# Reading a Nanobody Interface, One Variant at a Time

The surface in question is mostly helical. Its helices present greasy side chains (Ile46, Ile51, Leu66, Val69, Met76) among charged ones (Asp52, Arg59, Arg67, Glu70, Asp73, Arg77), with His43, Gln47, Thr63 and Gln72 between them. Asp49 sits in a loop, and a strand adds Leu96, Leu97 and Lys98. A binder here needs both greasy contacts and well-matched charges.

The target is a bacterial nucleotidyltransferase family protein, and the binder is a nanobody, which makes contact mainly through its three CDR loops. Structures and outcomes alike are computed, not measured: they are likely, but nobody has verified them.

Target sequence: MIKRVLIVSALLAPKSLSQLTLMDWDVLIRQGRRANLLARLAHLLIQNDDIDAVPSAPRFHLTSALRMVERQDVAMRWEVACILKSLANVGMQITLLKGAAYVMAGLPTAFGRTFSDVISSCRRASLLKLKAS

Starting binder sequence: QVQLQESGGGLVQAGGSLRLSCAVSGSTSGVYSVDWYRQAPGKQRELVASLLFGGNPDYADSVKGRFTITRDNAKNTVYLQMNSLKPEDTAVYYCHARSWSSDGYGLFEDYWGQGTQVTVSS

Residues are numbered sequentially along each chain. The starting design is the first baseline, and the model cannot place it reliably on the target. Each variant is compared with the current baseline and replaces it only if predicted to bind better.

## 1. Positions 53 and 106

Please excuse the basic question, but what do glycine in place of Phe53 (CDR2) and leucine in place of Gly106 (CDR3) do to affinity for the target? They are predicted to reduce it, so the baseline stays. Neither design has a dependable pose, so no contact can explain the drop. One mutation removes a large aromatic side chain and the other adds a greasy one; their effects cannot be separated.

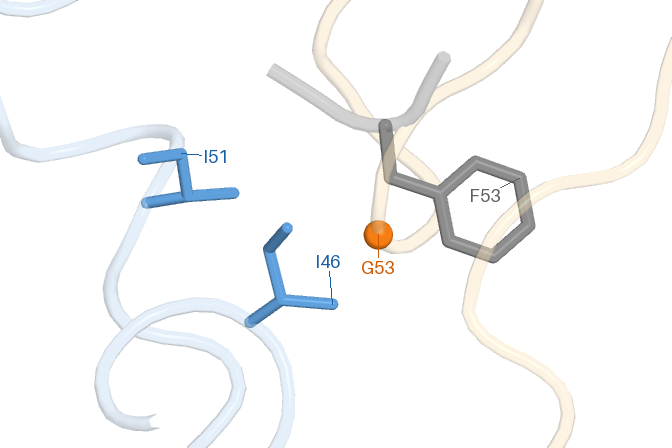
Glycine in place of the binder's Phe53, with target residues Ile46 and Ile51. The close-ups each come from a single predicted structure, whose polar contacts are dashed; the text goes by what most predictions agree on, which may be fewer bonds.

## 2. Positions 98, 100 and 104

Will asparagine in place of Arg98, leucine in place of Trp100 and arginine in place of Gly104, all in CDR3, let the binder engage the target more strongly? No, less strongly, according to the prediction, and the baseline is kept. Again there is no trustworthy pose before or after. The mutations remove one positive charge, add another nearby and swap an aromatic for a smaller greasy side chain, but the contacts cannot say which matters.

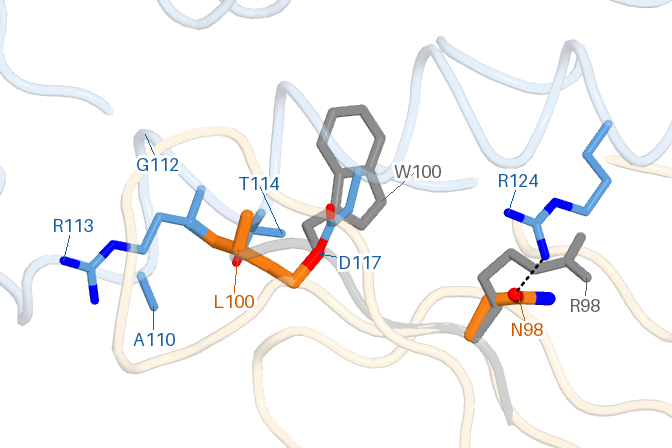
Leucine in place of Trp100 and asparagine in place of Arg98, with the old binder laid onto the new pose, near target residues including Arg113, Asp117 and Arg124.

## 3. Positions 100 and 105

Weaker or stronger: the binder with arginine in place of Trp100 and leucine in place of Tyr105, both in CDR3? Much stronger, by prediction, and this variant becomes the baseline. It now has a usable pose. The binder's Arg100 lies against target His43, though uncomfortably near the like charge of target Arg40. Leu105 has no lasting contact. These contacts alone do not explain so large a gain, nor which mutation brings it.

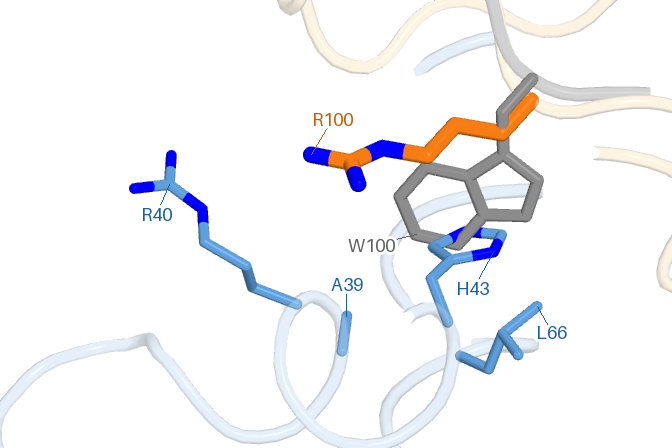
Arginine in place of the binder's Trp100, with target residues Ala39, Arg40, His43 and Leu66.

## 4. Positions 52 and 98

State whether isoleucine in place of Leu52 (CDR2) together with phenylalanine in place of Arg98 (CDR3) is favourable or unfavourable for binding. Strongly unfavourable, the model predicts; the baseline stands. In it, Leu52 nestles against target Thr63, Leu66 and Arg67, while Arg98 forms a salt bridge with target Glu70. The variant has no reliable pose. Phenylalanine has no charge to offer Glu70, a plausible part of the loss, though the change at Leu52 may contribute.

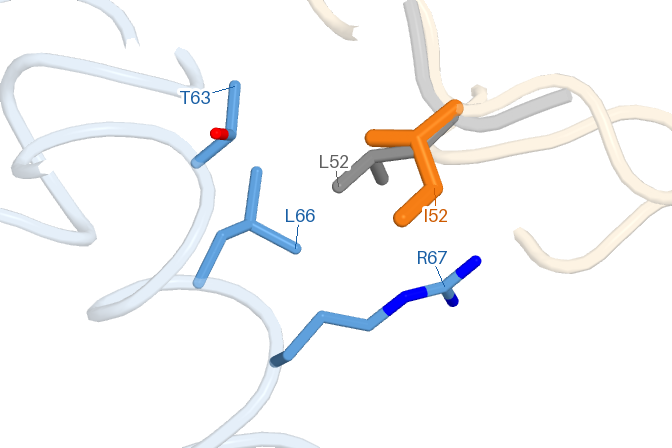
Isoleucine in place of the binder's Leu52, laid onto the earlier design's pose, with target residues Thr63, Leu66 and Arg67.

## 5. Positions 29 and 50

Should asparagine in place of Ser29 (CDR1) and tyrosine in place of Ser50 (CDR2) be avoided? Yes, predicted binding drops sharply, and the baseline is unchanged. There, Ser29 touches target Gln47 and Ser50 hydrogen-bonds to target Arg67. With both mutations the pose is lost. Tyrosine is far bulkier than serine, so crowding at position 50 is a reasonable suspicion, but the pair is not separated.

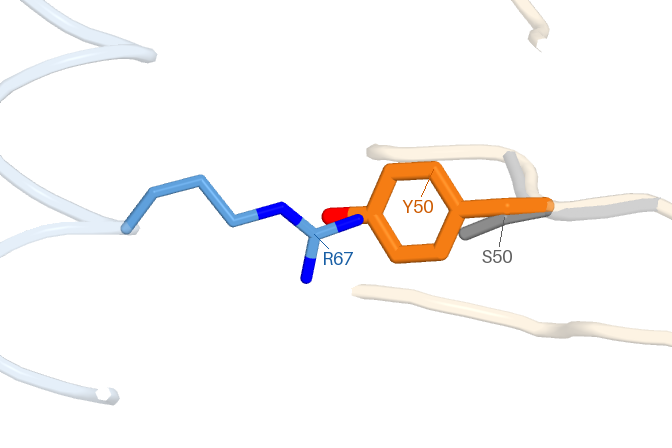
Tyrosine in place of the binder's Ser50, laid onto the earlier design's pose, with target residue Arg67.

## 6. Positions 31, 32 and 100

What do isoleucine in place of Val31, leucine in place of Tyr32 (both CDR1) and glutamine in place of Arg100 (CDR3) do to affinity? They are predicted to reduce it greatly, so the baseline remains. Its Tyr32 lies against target His43, Ile46 and Glu70 and hydrogen-bonds to Glu70. Val31 only grazes Ile46, and Arg100 rests on His43 near Arg40. The variant has no clear pose. Leucine cannot make tyrosine's hydrogen bond, which may be one cause among the three mutations.

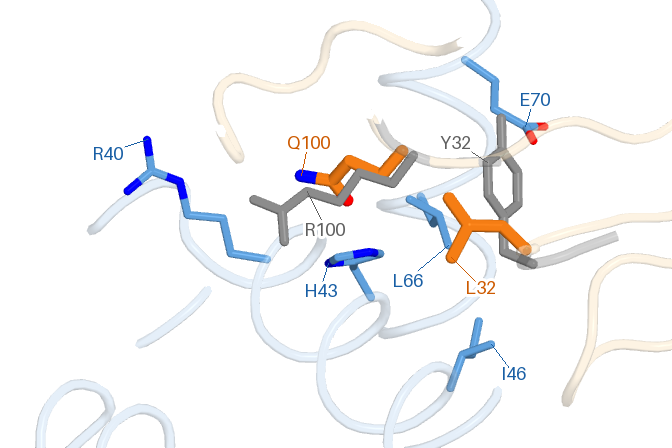
Leucine in place of Tyr32 and glutamine in place of Arg100, with target residues Arg40, His43, Ile46, Leu66 and Glu70.

## 7. Positions 50, 54 and 109

Will tyrosine in place of Ser50, methionine in place of Gly54 (both CDR2) and tyrosine in place of Glu109 (CDR3) let the binder hold the target more strongly? No, far less strongly, by prediction, and the baseline is kept. It has a hydrogen bond from Ser50 to target Arg67, another from the backbone of Gly54 to target Arg59, and a light touch between Glu109 and target Arg77. None survives in a reliable pose. All three new side chains are bulky or greasy, so crowding may contribute.

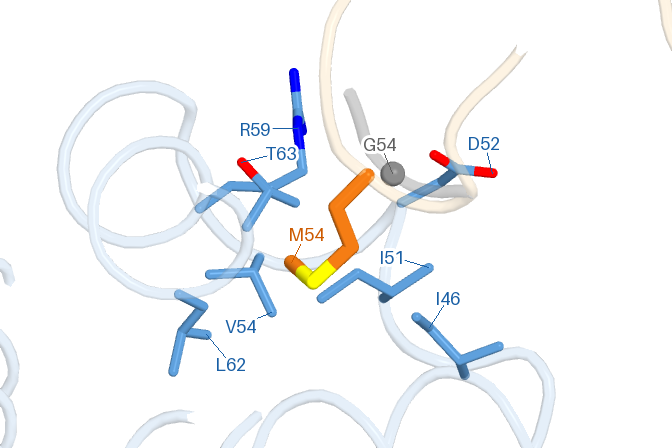
Methionine in place of the binder's Gly54, laid onto the earlier design's pose, with target residues including Ile51, Asp52, Arg59 and Thr63.

## 8. Positions 32, 55 and 108

Weaker or stronger: the binder with histidine in place of Tyr32 (CDR1), alanine in place of Gly55 (CDR2) and leucine in place of Phe108 (CDR3)? Stronger, the model expects, and this variant becomes the baseline. The pose shifts. His32 hydrogen-bonds to target His43 and Glu70, while Leu108 keeps to Val69 and Asp73, giving up Phe108's wider contacts and its backbone hydrogen bond to Arg77. Ala55 has no lasting contact. Elsewhere, Ser50 loses its bond to Arg67, but Arg98 gains a salt bridge with target Asp73. That added charge pairing may help; no single mutation can be credited.

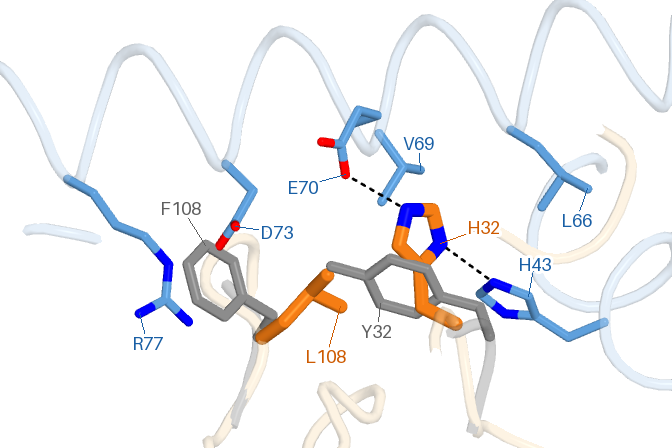
Histidine in place of Tyr32 and leucine in place of Phe108, with the old binder laid onto the new pose, near target residues including His43, Glu70, Asp73 and Arg77.

## 9. Positions 32, 100, 105 and 108

State whether tyrosine in place of His32 (CDR1), with proline in place of Arg100, tyrosine in place of Leu105 and phenylalanine in place of Leu108 (all CDR3), is favourable or unfavourable. Very unfavourable, by prediction, so the baseline holds. Yet the contacts look generous: Tyr32 regains target Ile46 and Leu66, and Phe108 reaches His43, Leu66, Val69, Glu70 and Asp73. Pro100 sits on His43, and Tyr105 trades Lys98 for Leu96. As the pose shifts, Arg98 loses its salt bridge with Asp73, a possible cost, but the contacts do not really account for the size of the fall.

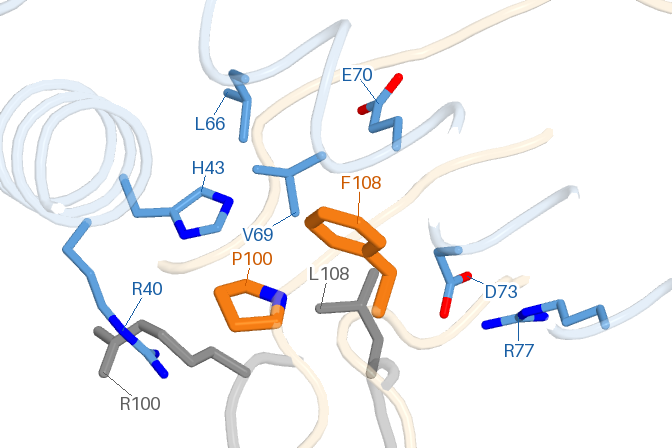
Phenylalanine in place of Leu108 and proline in place of Arg100, with target residues including Arg40, His43, Glu70 and Arg77.

## 10. Positions 31, 52, 107 and 110

Should glycine in place of Val31 (CDR1), arginine in place of Leu52 (CDR2), and glutamate in place of Leu107 and asparagine in place of Asp110 (both CDR3) be avoided? Yes, predicted binding falls steeply, and the baseline stays. There, Val31 brushes target His43, Leu52 lies on Glu70, Leu107 lies on Met76 and Leu96, and Asp110 forms a salt bridge with Arg77. The variant has no dependable pose. Putting a charge where Leu107 meets greasy neighbours is one likely problem among four mutations.

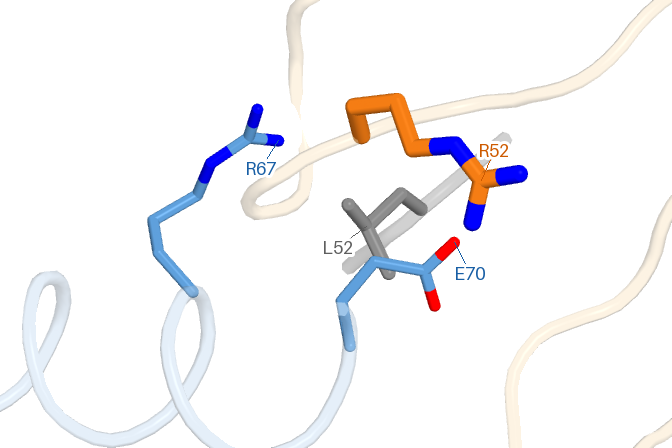
Arginine in place of the binder's Leu52, laid onto the earlier design's pose, with target residues Arg67 and Glu70.

## 11. Positions 29, 30 and 103

What do threonine in place of Ser29, phenylalanine in place of Gly30 (both CDR1) and serine in place of Asp103 (CDR3) do to affinity? They are predicted to reduce it greatly; the baseline is retained. In it, Ser29 and Gly30 lightly touch the target around His43, and Asp103 forms a salt bridge with target Lys98. The variant's pose is unreliable. Serine cannot replace that charge pairing, and phenylalanine is much larger than glycine; either might matter.

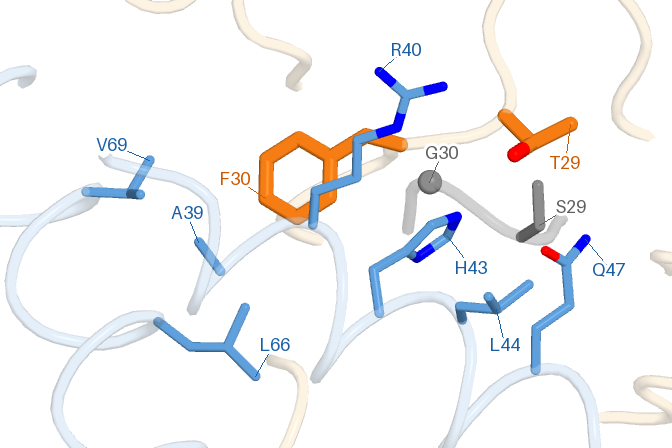
Phenylalanine in place of Gly30 and threonine in place of Ser29, with target residues including His43, Leu44 and Gln47.

## 12. Positions 32, 33, 103 and 109

Will tyrosine in place of His32 and alanine in place of Ser33 (both CDR1), plus serine in place of Asp103 and aspartate in place of Glu109 (both CDR3), let the binder engage the target more strongly? Yes, more strongly, by prediction, and this variant becomes the baseline. Tyr32 again meets target His43, Ile46 and Glu70, with a hydrogen bond to Glu70. Ala33, Ser103 and Asp109 make no lasting contact. The pose shifts: Leu52 returns to Thr63 and Arg67, while the salt bridges from Asp103 to Lys98 and from Arg98 to Asp73 disappear. Tyrosine's mix of aromatic surface and polarity may suit this patch, but the gain belongs to the group.

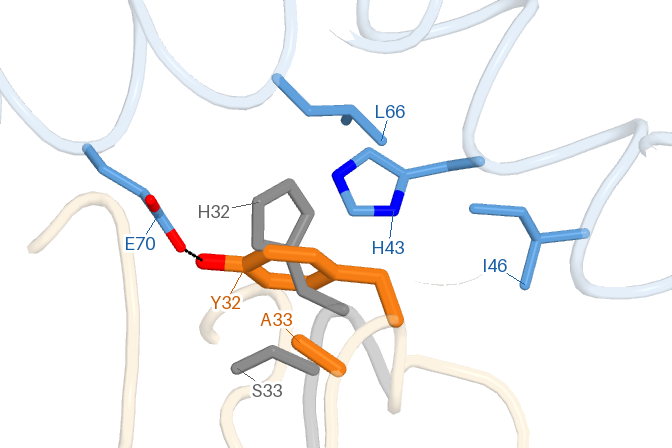
Tyrosine in place of His32 and alanine in place of Ser33, with the old binder laid onto the new pose, near target residues His43, Ile46, Leu66 and Glu70.

## 13. Positions 54 and 108

Weaker or stronger: the binder with aspartate in place of Gly54 (CDR2) and threonine in place of Leu108 (CDR3)? Much weaker, the model predicts, and the baseline is kept. Its Gly54 backbone hydrogen-bonds to target Arg59; Leu108 rests on Val69, Glu70 and Asp73, with a backbone hydrogen bond to Arg77. In the variant's different pose, Asp54 only skims Arg67 and Arg71, and Thr108 holds nothing steadily. Threonine is smaller and less greasy than leucine, which may explain part of the loss.

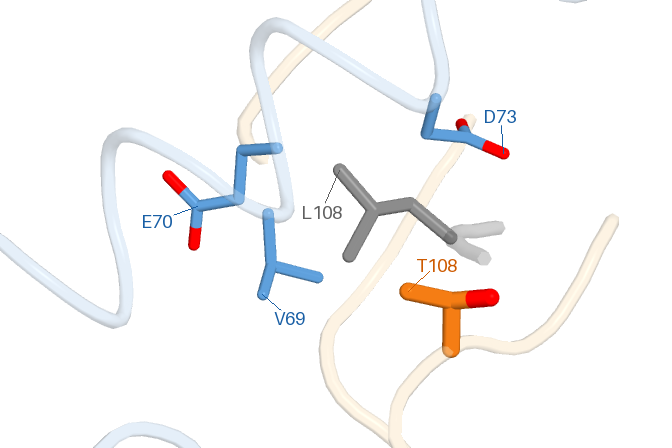
Threonine in place of the binder's Leu108, with target residues Val69, Glu70 and Asp73.

## 14. Positions 32, 54 and 107

State whether phenylalanine in place of Tyr32 (CDR1), threonine in place of Gly54 (CDR2) and phenylalanine in place of Leu107 (CDR3) is favourable or unfavourable. Highly unfavourable, by prediction; the baseline stands. The pose changes. Phe32 keeps only target Glu70, without the hydrogen bond, and Thr54 merely grazes Arg67. Phe107 leaves Leu107's neighbours Gln72 and Asp73 for a patch from Ala39 to Val69. Phenylalanine lacks the hydroxyl of tyrosine, a likely but unproven contributor.

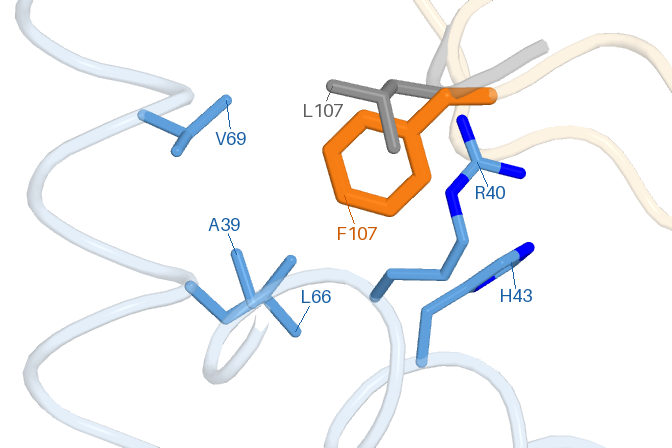
Phenylalanine in place of the binder's Leu107, with the old binder laid onto the new pose, near target residues Ala39, Arg40, His43, Leu66 and Val69.

## 15. Positions 32, 54, 98 and 108

Should leucine in place of Tyr32 (CDR1), methionine in place of Gly54 (CDR2), and phenylalanine in place of both Arg98 and Leu108 (CDR3) be avoided? Yes, predicted binding drops heavily, leaving the baseline in place. The baseline's Tyr32 and Arg98 both engage target Glu70, one by hydrogen bond and the other by salt bridge. The variant has no reliable pose. Neither leucine nor phenylalanine can make those polar links, which probably hurts, though all four mutations arrive together.

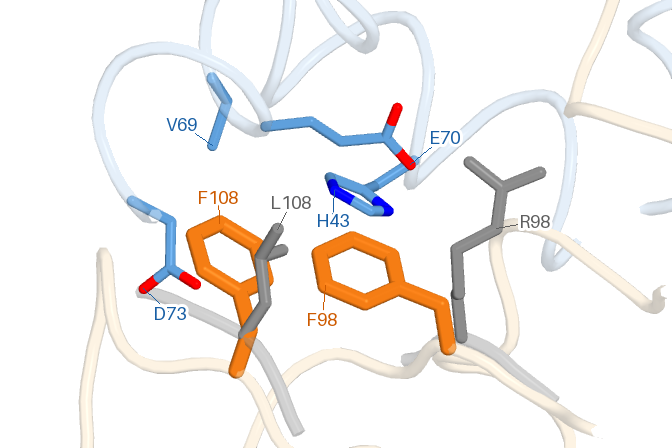
Phenylalanine in place of Leu108 and of Arg98, laid onto the earlier design's pose, with target residues His43, Val69, Glu70 and Asp73.

## 16. Positions 30 and 32

What do asparagine in place of Gly30 and serine in place of Tyr32, both in CDR1, do to affinity? They are predicted to reduce it, and the baseline remains. Ser32 just brushes target His43 and Ile46, and Asn30 brushes Gln47. Leu107 also loses Val69, Gln72 and Asp73. New salt bridges, from the binder's Asp58 to Arg67 and from its Asp110 to Arg77, evidently do not compensate. Serine is probably too small to replace tyrosine's contacts.

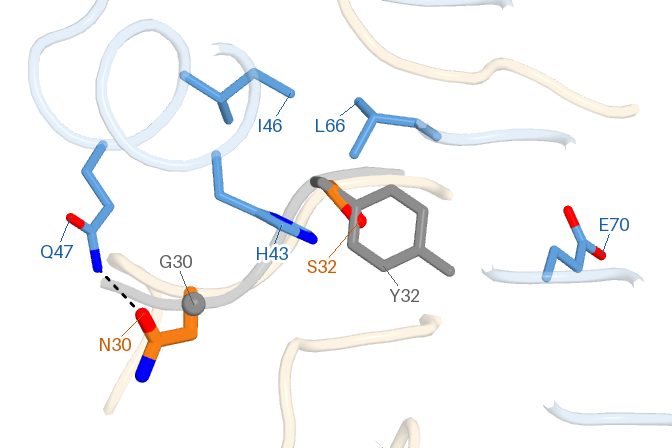
Serine in place of Tyr32 and asparagine in place of Gly30, with target residues His43, Ile46, Gln47, Leu66 and Glu70.

## The best design overall

The strongest predicted binder is the baseline set by variant 12. It differs from the start by Ala33, Ala55, Arg100, Ser103, Leu105, Leu108 and Asp109; Tyr32 is back to its original identity. It is predicted to bind far better than the start, with moderate confidence in its modelled interface.

Final binder sequence: QVQLQESGGGLVQAGGSLRLSCAVSGSTSGVYAVDWYRQAPGKQRELVASLLFGANPDYADSVKGRFTITRDNAKNTVYLQMNSLKPEDTAVYYCHARSRSSSGLGLLDDYWGQGTQVTVSS

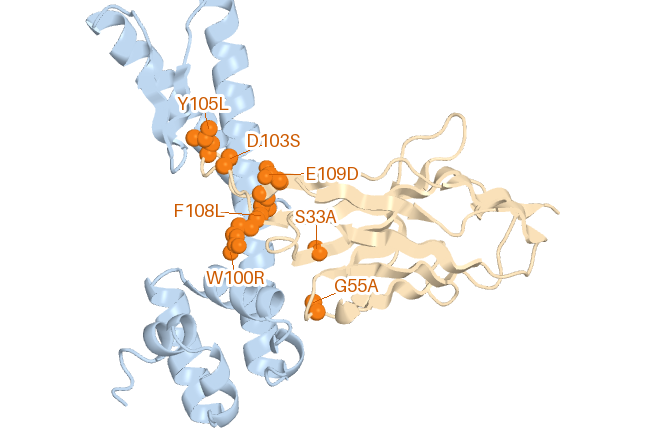
The whole final complex, with the target in pale blue, the binder in pale orange, and side chains that differ from the start as orange spheres.

## What this target wants from a binder

The predictions favor a polar aromatic at position 32, facing target His43, Ile46 and Glu70. Tyrosine and histidine each appear in improved designs, while leucine, phenylalanine and serine appear only in weaker ones. Position 98 favors arginine, to pair with Glu70; asparagine and phenylalanine both accompany losses.

Leucine suits position 52, against Thr63, Leu66 and Arg67, and position 107, along Val69, Gln72 and Asp73. Leucine also looks best at 108, where phenylalanine and threonine accompany losses from later baselines. Arginine at 100 is favored despite nearby Arg40, for reasons the contacts leave unclear.

Glycine at 54 looks worth keeping for its backbone hydrogen bond to Arg59: methionine, aspartate and threonine all coincide with large losses. Bulk at position 50 is also best avoided, since tyrosine fails to help in two different combinations. The salt bridge from Asp103 to Lys98 seems dispensable, because serine there appears in both a weaker variant and the best one.

Phe53, against Ile46, and framework Asn73, bonded to Asp49, complete the modelled interface, but Phe53 is tested only before a pose exists and Asn73 not at all. Nearly every lesson comes from mutations made together, so each is a lead to test singly, not a rule.